Side-chain requirements for a minibinder against a Curtobacterium glutamine amidotransferase domain

A surface that mixes exposed hydrocarbon with charged groups poses a double problem: a binder must cover the nonpolar patches while repaying any polar group it deprives of water. The site studied here, on a glutamine amidotransferase type-2 domain-containing protein from Curtobacterium sp. Leaf261, was such a surface, with valines and leucines lying among acidic and basic residues. All structures and outcomes described here were computed, and none was measured.

The target sequence was: MDAHGSPARTTLAAHMNAMRQPRLDTDCTGRITVVADGSSAGTDERRAVLVDLGHAFVTTDDAELVAHLVERALAVDQDFVAAVRVAMVQLAGARPFVVLDAESGRLLLAEPAAWSGGVVRELTA

The starting minibinder, of 63 residues, was: MSEEERLFRFYLRRPGLSPEEARARGAREAIYRKMALQPPKPGASPEARERARERRRRLLERD

Structure prediction before any mutation:
């Protein structure tokens, strides 16, 4: 047992425990960790674009897709909140997901909405 | 006219979509296109770079 567990990782675990099919994945660099619930329909084209841009996928899980979407958004704009919002908009109708930025230790909750883009909130550890 | 506004107007003409739904779909598509037009990440294979060039060409085509 880790005697010095990270508050951000504890909060992440709590959100995982509330999900029906929790999955955890990272982007190509390991900076971005995502926890998301299962897989959404209609994501094949997004994955194909990312594969064409040099990303690789081994699952169909939303967590994996979001991690790479955030990675791509950060390549354009270093604003982590904006990057998560970009990923959230691409998954209209998805269940909420949580994103950890290992570089800053920041943790964001994204709550997608079917037609309004949704909400991104920072979680305090 | 911005790409987002153009796509909003395109979707607004579709039956069954409210103005809010049309705006959301337009915004999502605009962001998707911006992502798809990025250069490949460092270390991308020659094959990935070729596919990205072809996709970029198709997305920028005006005919």
């Amino acid at each position: 047992m880790d005697a010095h567990g990270s508050p951000a990782r504890t909060t992440l675990a709590a959100h995982m425990n509330a999900m029906r099919q929790p999955r955890l994945d990272t982007d190509c660099t390991g900076r971005i960790t995502v926890v998301a619930d299962g897989s959404s329909a209609g994501t094949d084209e997004r994955r194909a674009v990312l594969v064409d841009l040099g990303h690789a996928f081994v699952t169909t899980d939303d967590a994996e897709l979001v991690a790479h979407l955030v990675e791509r958004a950060l390549a354009v704009d270093q604003d982590f909140v904006a990057a998560v919002r970009v990923a959230m908009v691409q998954l209209a109708g998805a269940r909420p997901f949580v994103v950890l930025d290992a570089e800053s230790g920041r943790l964001l909750l994204a709550e997608p909405a079917a037609w309004s883009g949704g909400v991104v909130r920072e979680l305090t550890a | 006219m911005s790409e987002e506004e153009r796509l909003f107007r395109f979707y607004l003409r579709r039956p069954g979509l409210s103005p809010e739904e049309a705006r959301a779909r337009g915004a999502r598509e605009a962001i998707y296109r911006k992502m798809a037009l990025q250069p490949p990440k460092p270390g991308a294979s020659p094959e990935a770079r070729e596919r990205a060039r072809e996709r970029r060409r198709r997305l920028l085509e005006r005919d």

The binder met the site with its second and third helices and the loop between them. Each round applied substitutions to the current lead, initially this starting design, and compared the variant with it.

The first round combined Met35Gln/Arg55Glu. Met35, in the second helix, lay against target Val49 and Leu69, while Arg55, in the third, touched Val49 and formed a salt bridge with target Asp52. The variant ranked far lower and could not be placed reliably. A polar amide in a nonpolar patch and an acid facing an acid were both plausible causes.

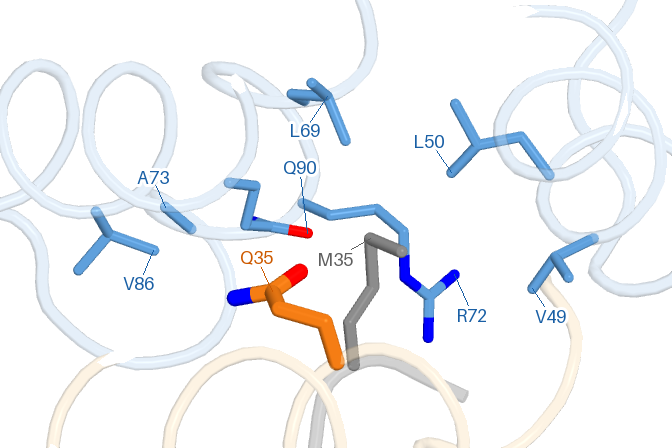
Met35Gln near target Val49, Leu50 and Leu69, with the old side chain gray, the new one orange and target residues blue. Throughout, dashed lines are the polar contacts of just the one model drawn; the text follows the consensus of the predictions, so the two can differ.

Glu21Val/Ala36Thr altered second-helix residues that rested on target Trp115 and Val49, respectively. Computed binding went down. Val21 made no lasting contact and Thr36 only grazed Val49, suggesting that these branched side chains fitted less well, although their effects could not be separated.

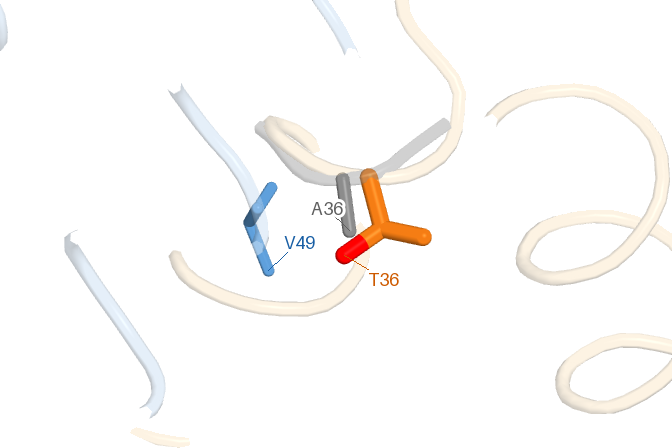
Ala36Thr beside target Val49.

Lys41Val changed a loop residue that touched target Cys28, Gly54 and His55, paired backbone to backbone with Leu53, and formed a salt bridge with Glu71. It was a poorer predicted binder. Valine kept the backbone bond but lost Cys28 and Glu71, and binder Gln38 lost its hydrogen bonds to target Arg72. The side chain was probably too short for this position.

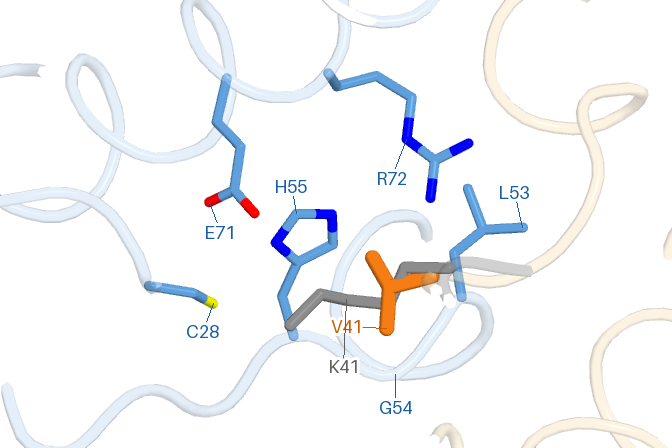
Lys41Val among target Cys28, Leu53, Gly54, His55, Glu71 and Arg72.

In the third helix, Ala52Ser replaced a residue that only skirted target Asp52 and Leu53. Predicted affinity was essentially unchanged, and the starting design was retained. Serine rested against the aspartate without a hydrogen bond, so its hydroxyl apparently added little.

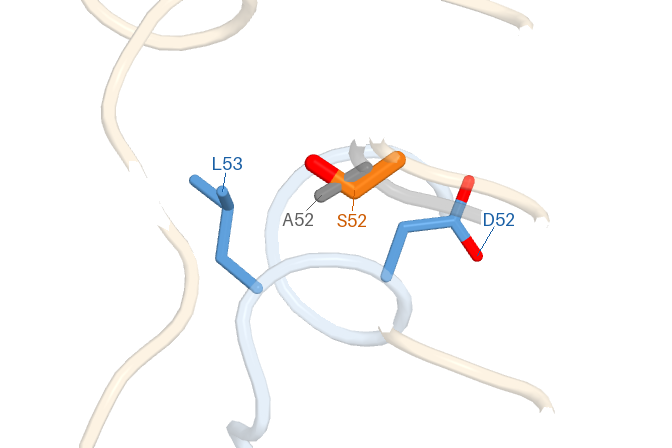
Ala52Ser beside target Asp52 and Leu53.

Ala24Leu enlarged a second-helix residue in contact with target Trp115. This variant ranked higher and became the current lead. Leucine reached Ser116 and Gly117 as well as the tryptophan, and probably helped by covering loop surface beyond the reach of a methyl group.

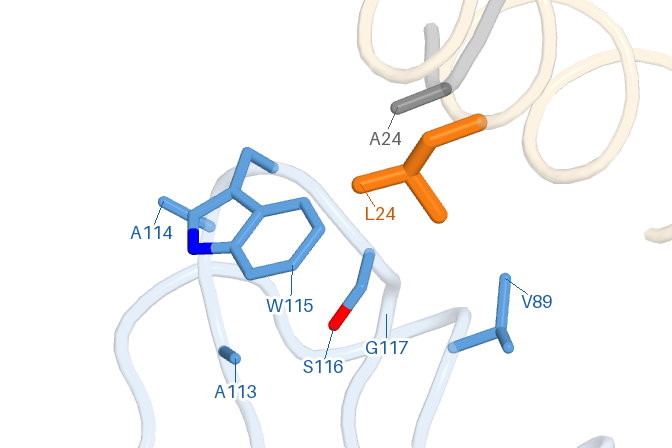
Ala24Leu near target Val89, Trp115, Ser116 and Gly117.

The sixth round tested Tyr32Arg/Lys34Gln. Tyr32 hydrogen-bonded to target Glu45 and lay across Arg46 and Val49, whereas Lys34 merely brushed Val76. Computed binding fell sharply. Arg32 made only glancing contacts, with no salt bridge to Glu45, and Gln34 had no steady partner. Since the tyrosine had made the more extensive contacts, its loss was the likelier cause.

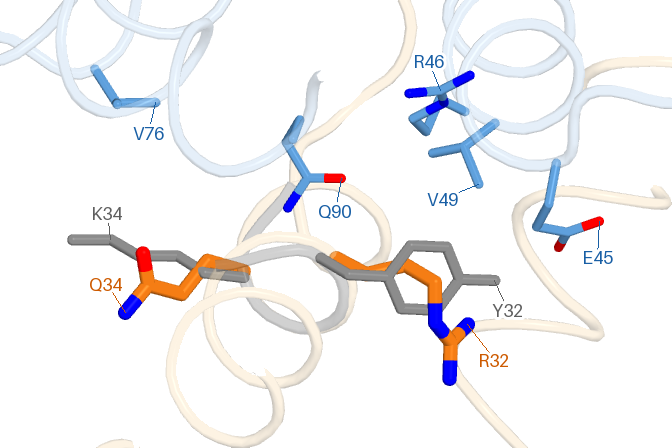
Tyr32Arg/Lys34Gln with target Glu45, Arg46, Val49 and Val76.

Arg51Tyr/Ala52Lys changed two third-helix residues touching target Asp52, the arginine through a salt bridge. The result was a much poorer predicted binder, with no dependable placement on the target. Removing the salt bridge may have been responsible, and a lysine next door evidently did not rescue the design.

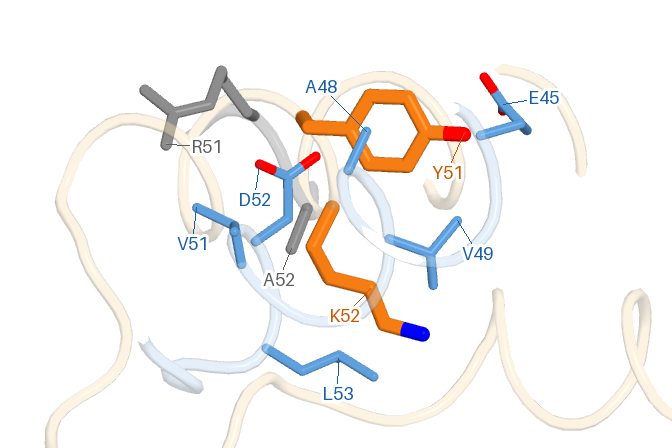
Arg51Tyr/Ala52Lys, overlaid on the earlier design's pose, near target Asp52 and Leu53.

Ala48Ile/Arg55Asn concerned the same helix. Binder Ala48 touched target Asp52, and Arg55 by now bridged both Glu45 and Asp52 while lying on Val49. Predicted affinity was far lower. Ile48 met Leu53 instead, and Asn55 kept only a hydrogen bond to Asp52. A short neutral amide probably could not replace a long cation spanning the acids, though the isoleucine may also have contributed.

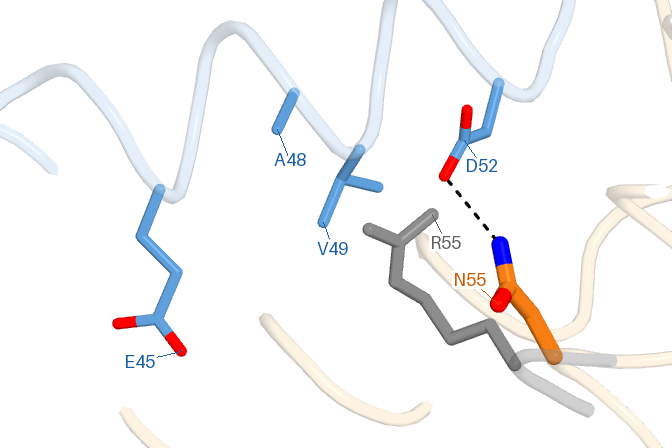
Arg55Asn with target Glu45, Val49 and Asp52.

Gln38Asn/Pro40Met lay in the loop, where Gln38 hydrogen-bonded to the side chain and backbone of target Arg72 and touched Val76, and Pro40 rested on Leu53. The pair was predicted to weaken binding greatly, and no trustworthy complex emerged. The shorter amide may have fallen short of Arg72, or methionine may have disturbed the loop.

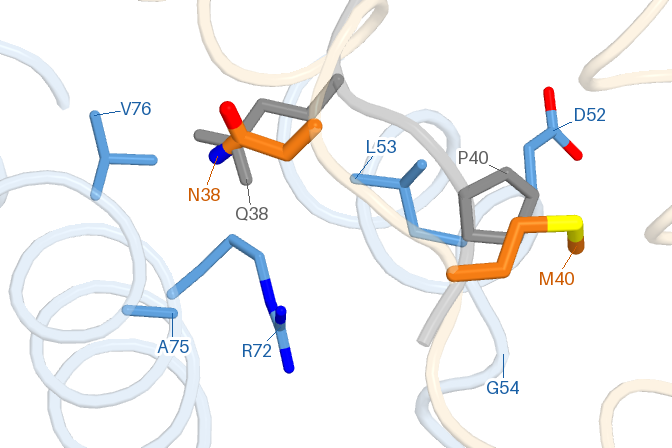
Gln38Asn/Pro40Met near target Leu53, Arg72 and Val76.

The tenth round paired Ile31Thr/Lys41Met. Ile31 touched target Val89 and Gln90, while Lys41 held its backbone bond to Leu53, its salt bridge to Glu71 and contacts with Gly54, His55 and Arg72. Computed binding went up, and both substitutions were carried forward. Thr31 met Val86 and hydrogen-bonded to Gln90, and Met41 kept the lysine's contacts apart from the salt bridge. The new hydrogen bond or the removal of positive charge beside Arg72 could each explain the gain. Set beside the earlier valine, methionine suggested that reach mattered more than charge at position 41.

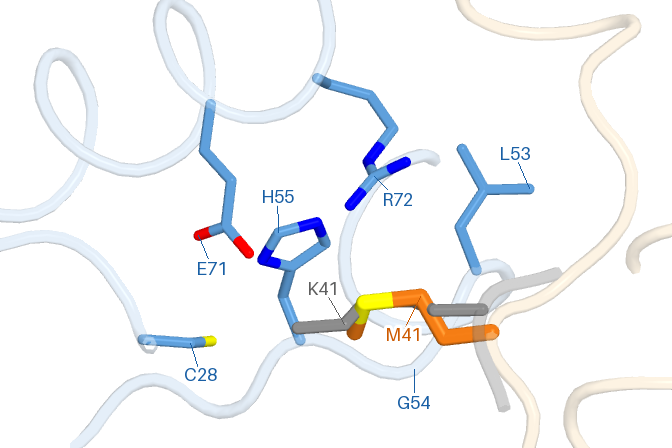
Lys41Met among target Leu53, Gly54, His55, Glu71 and Arg72.

Glu21Asp/Tyr32Glu followed, replacing the glutamate on target Trp115 and the tyrosine engaged with Glu45 and Val49. The variant ranked far below the current lead. Asp21 had no persistent contact, Glu32 only grazed Gln90, and binder Met35 lost touch with Val49. Like arginine before it, glutamate reproduced neither the ring's contacts nor its hydrogen bond, and it may also have been repelled by Glu45.

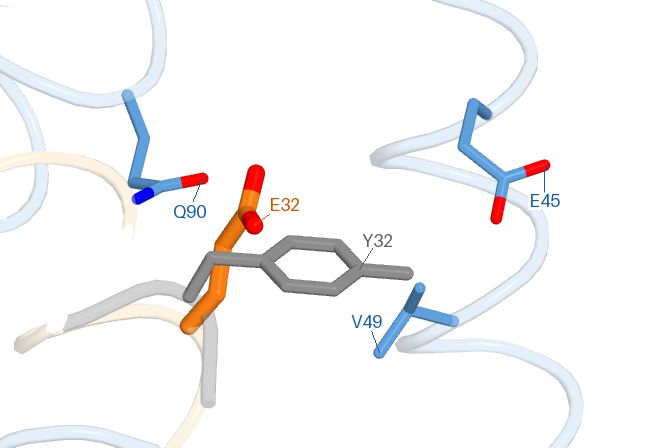
Tyr32Glu near target Glu45, Val49 and Gln90.

Ala52Arg revisited the binder alanine adjoining target Asp52. The ranking scarcely moved, and the substitution was not kept. Arginine touched the aspartate without forming a salt bridge. With serine also tolerated, this position appeared undemanding, which pointed to Arg51Tyr as the likelier problem in the seventh round.

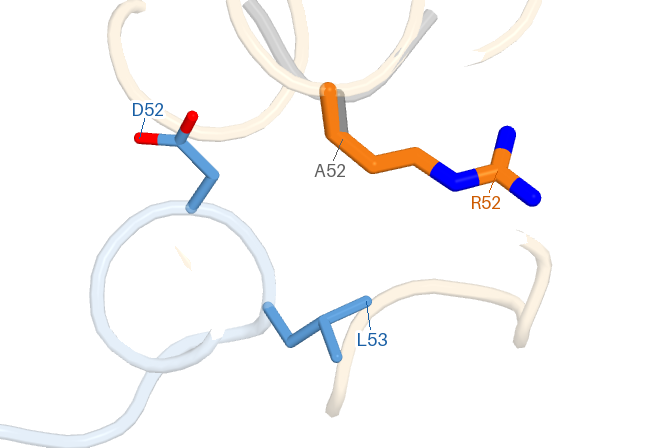
Ala52Arg beside target Asp52 and Leu53.

In Ala27Tyr/Pro40Ser, the alanine had been at the margin of target Arg85 and Val89, and the proline lay on Leu53. The combination was predicted to strengthen binding and became the current lead. Tyr27 settled against Arg85 and Val89, while Ser40 kept Leu53 and added a hydrogen bond to the backbone of target Asp52. Binder Arg28 also lost its unfavorable proximity to target Arg46, along with a hydrogen bond to the Gln90 backbone. Added aromatic cover and a better anchored loop were both credible explanations, and neither was isolated.

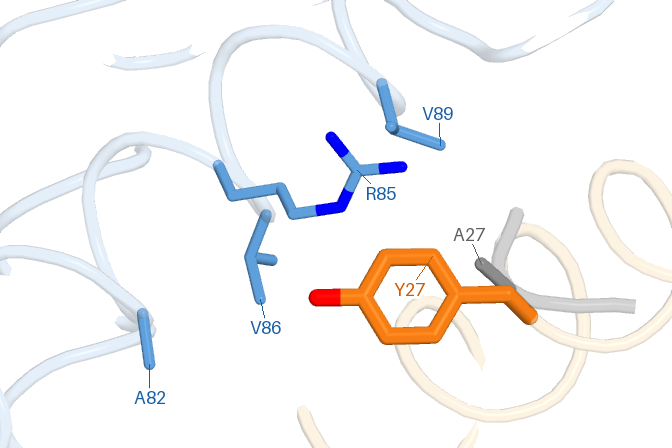
Ala27Tyr with target Ala82, Arg85, Val86 and Val89.

Glu21Asp was then applied alone, shortening the side chain that lay on target Trp115. Predicted affinity stayed about level, and glutamate was retained. Asp21 only skimmed the ring, and binder Glu20 lost contact with Trp115 and Ser116. These peripheral contacts therefore seemed dispensable, implicating Tyr32Glu in the eleventh round, although that had used an earlier lead.

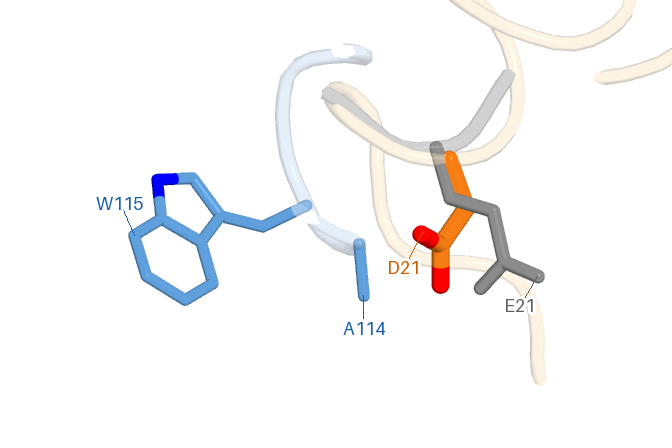
Glu21Asp beside target Ala114 and Trp115.

Gln38Val/Arg51Asn replaced the glutamine hydrogen-bonded to target Arg72 and an arginine paired with target Asp52. Computed binding dropped steeply, and the binder's position became uncertain. Valine has no side-chain hydrogen-bonding group and asparagine no charge, so either substitution could have removed an anchor.

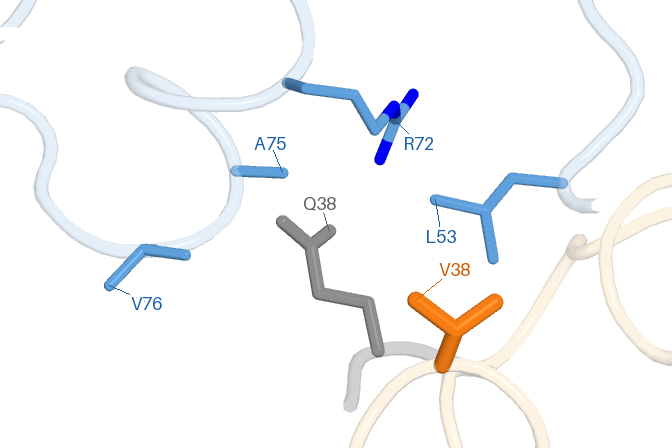
Gln38Val, overlaid on the earlier design's pose, near target Leu53, Arg72, Ala75 and Val76.

Met41Gln/Ala48Val exchanged the methionine lying along target Leu53, Gly54, His55 and Arg72, and the alanine against target Asp52. It ranked much lower. Gln41 gained hydrogen bonds to Glu71 and Arg72 but lost side-chain contact with Leu53, and Val48 made only fleeting contacts. Binder Tyr32, Met35 and Gln38 also lost interactions. The new hydrogen bonds may not have repaid the burial of an amide, or a branched residue at position 48, as in the eighth round, may have shifted the binder.

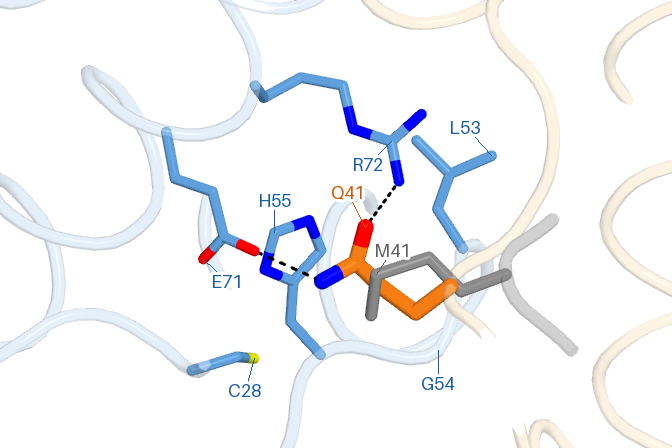
Met41Gln among target Leu53, Gly54, His55, Glu71 and Arg72.

The best design overall was thus that of the thirteenth round, carrying Ala24Leu/Ala27Tyr/Ile31Thr/Pro40Ser/Lys41Met. It ranked far higher than the start, and its interface was predicted with confidence.

Its sequence was: MSEEERLFRFYLRRPGLSPEEARLRGYREATYRKMALQPSMPGASPEARERARERRRRLLERD

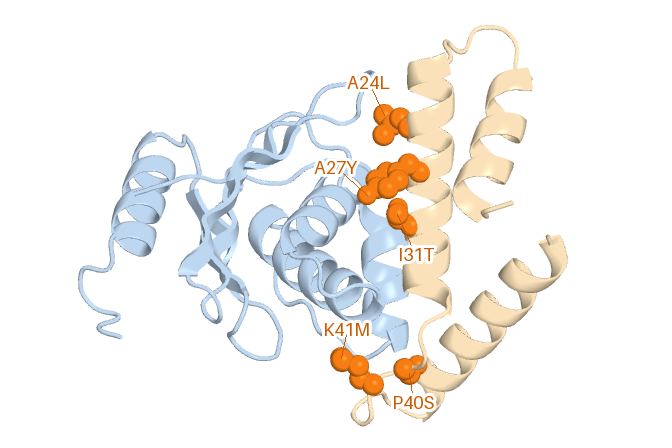
The final complex, with the target pale blue, the binder pale orange and side chains differing from the start as orange spheres.

Taken together, the predictions favored a second helix that covered nonpolar surface while satisfying the polar groups beside it. This meant leucine at binder position 24 by target Ser116 and Gly117, tyrosine at 27 on Arg85 and Val89, threonine at 31 bonded to Gln90, tyrosine at 32 spanning Glu45 and Val49, and methionine at 35 among Val49, Leu50 and Leu69. In the loop they favored glutamine at 38 to reach target Arg72, serine at 40 for a bond to the target backbone, and a long nonpolar side chain at 41. In the third helix they favored arginines at 51 and 55 facing target Asp52, the latter also reaching Glu45.

The predictions argued against charged replacements for binder Tyr32, a polar residue at 35, shorter side chains at 38 or 41, branched residues at 36 or 48, and loss of either arginine. Binder position 52 tolerated serine and arginine, and position 21 tolerated aspartate. Among the gains and losses, only those of Ala24Leu and Lys41Val were isolated, so the remaining preferences rested on paired substitutions and their modelled contacts.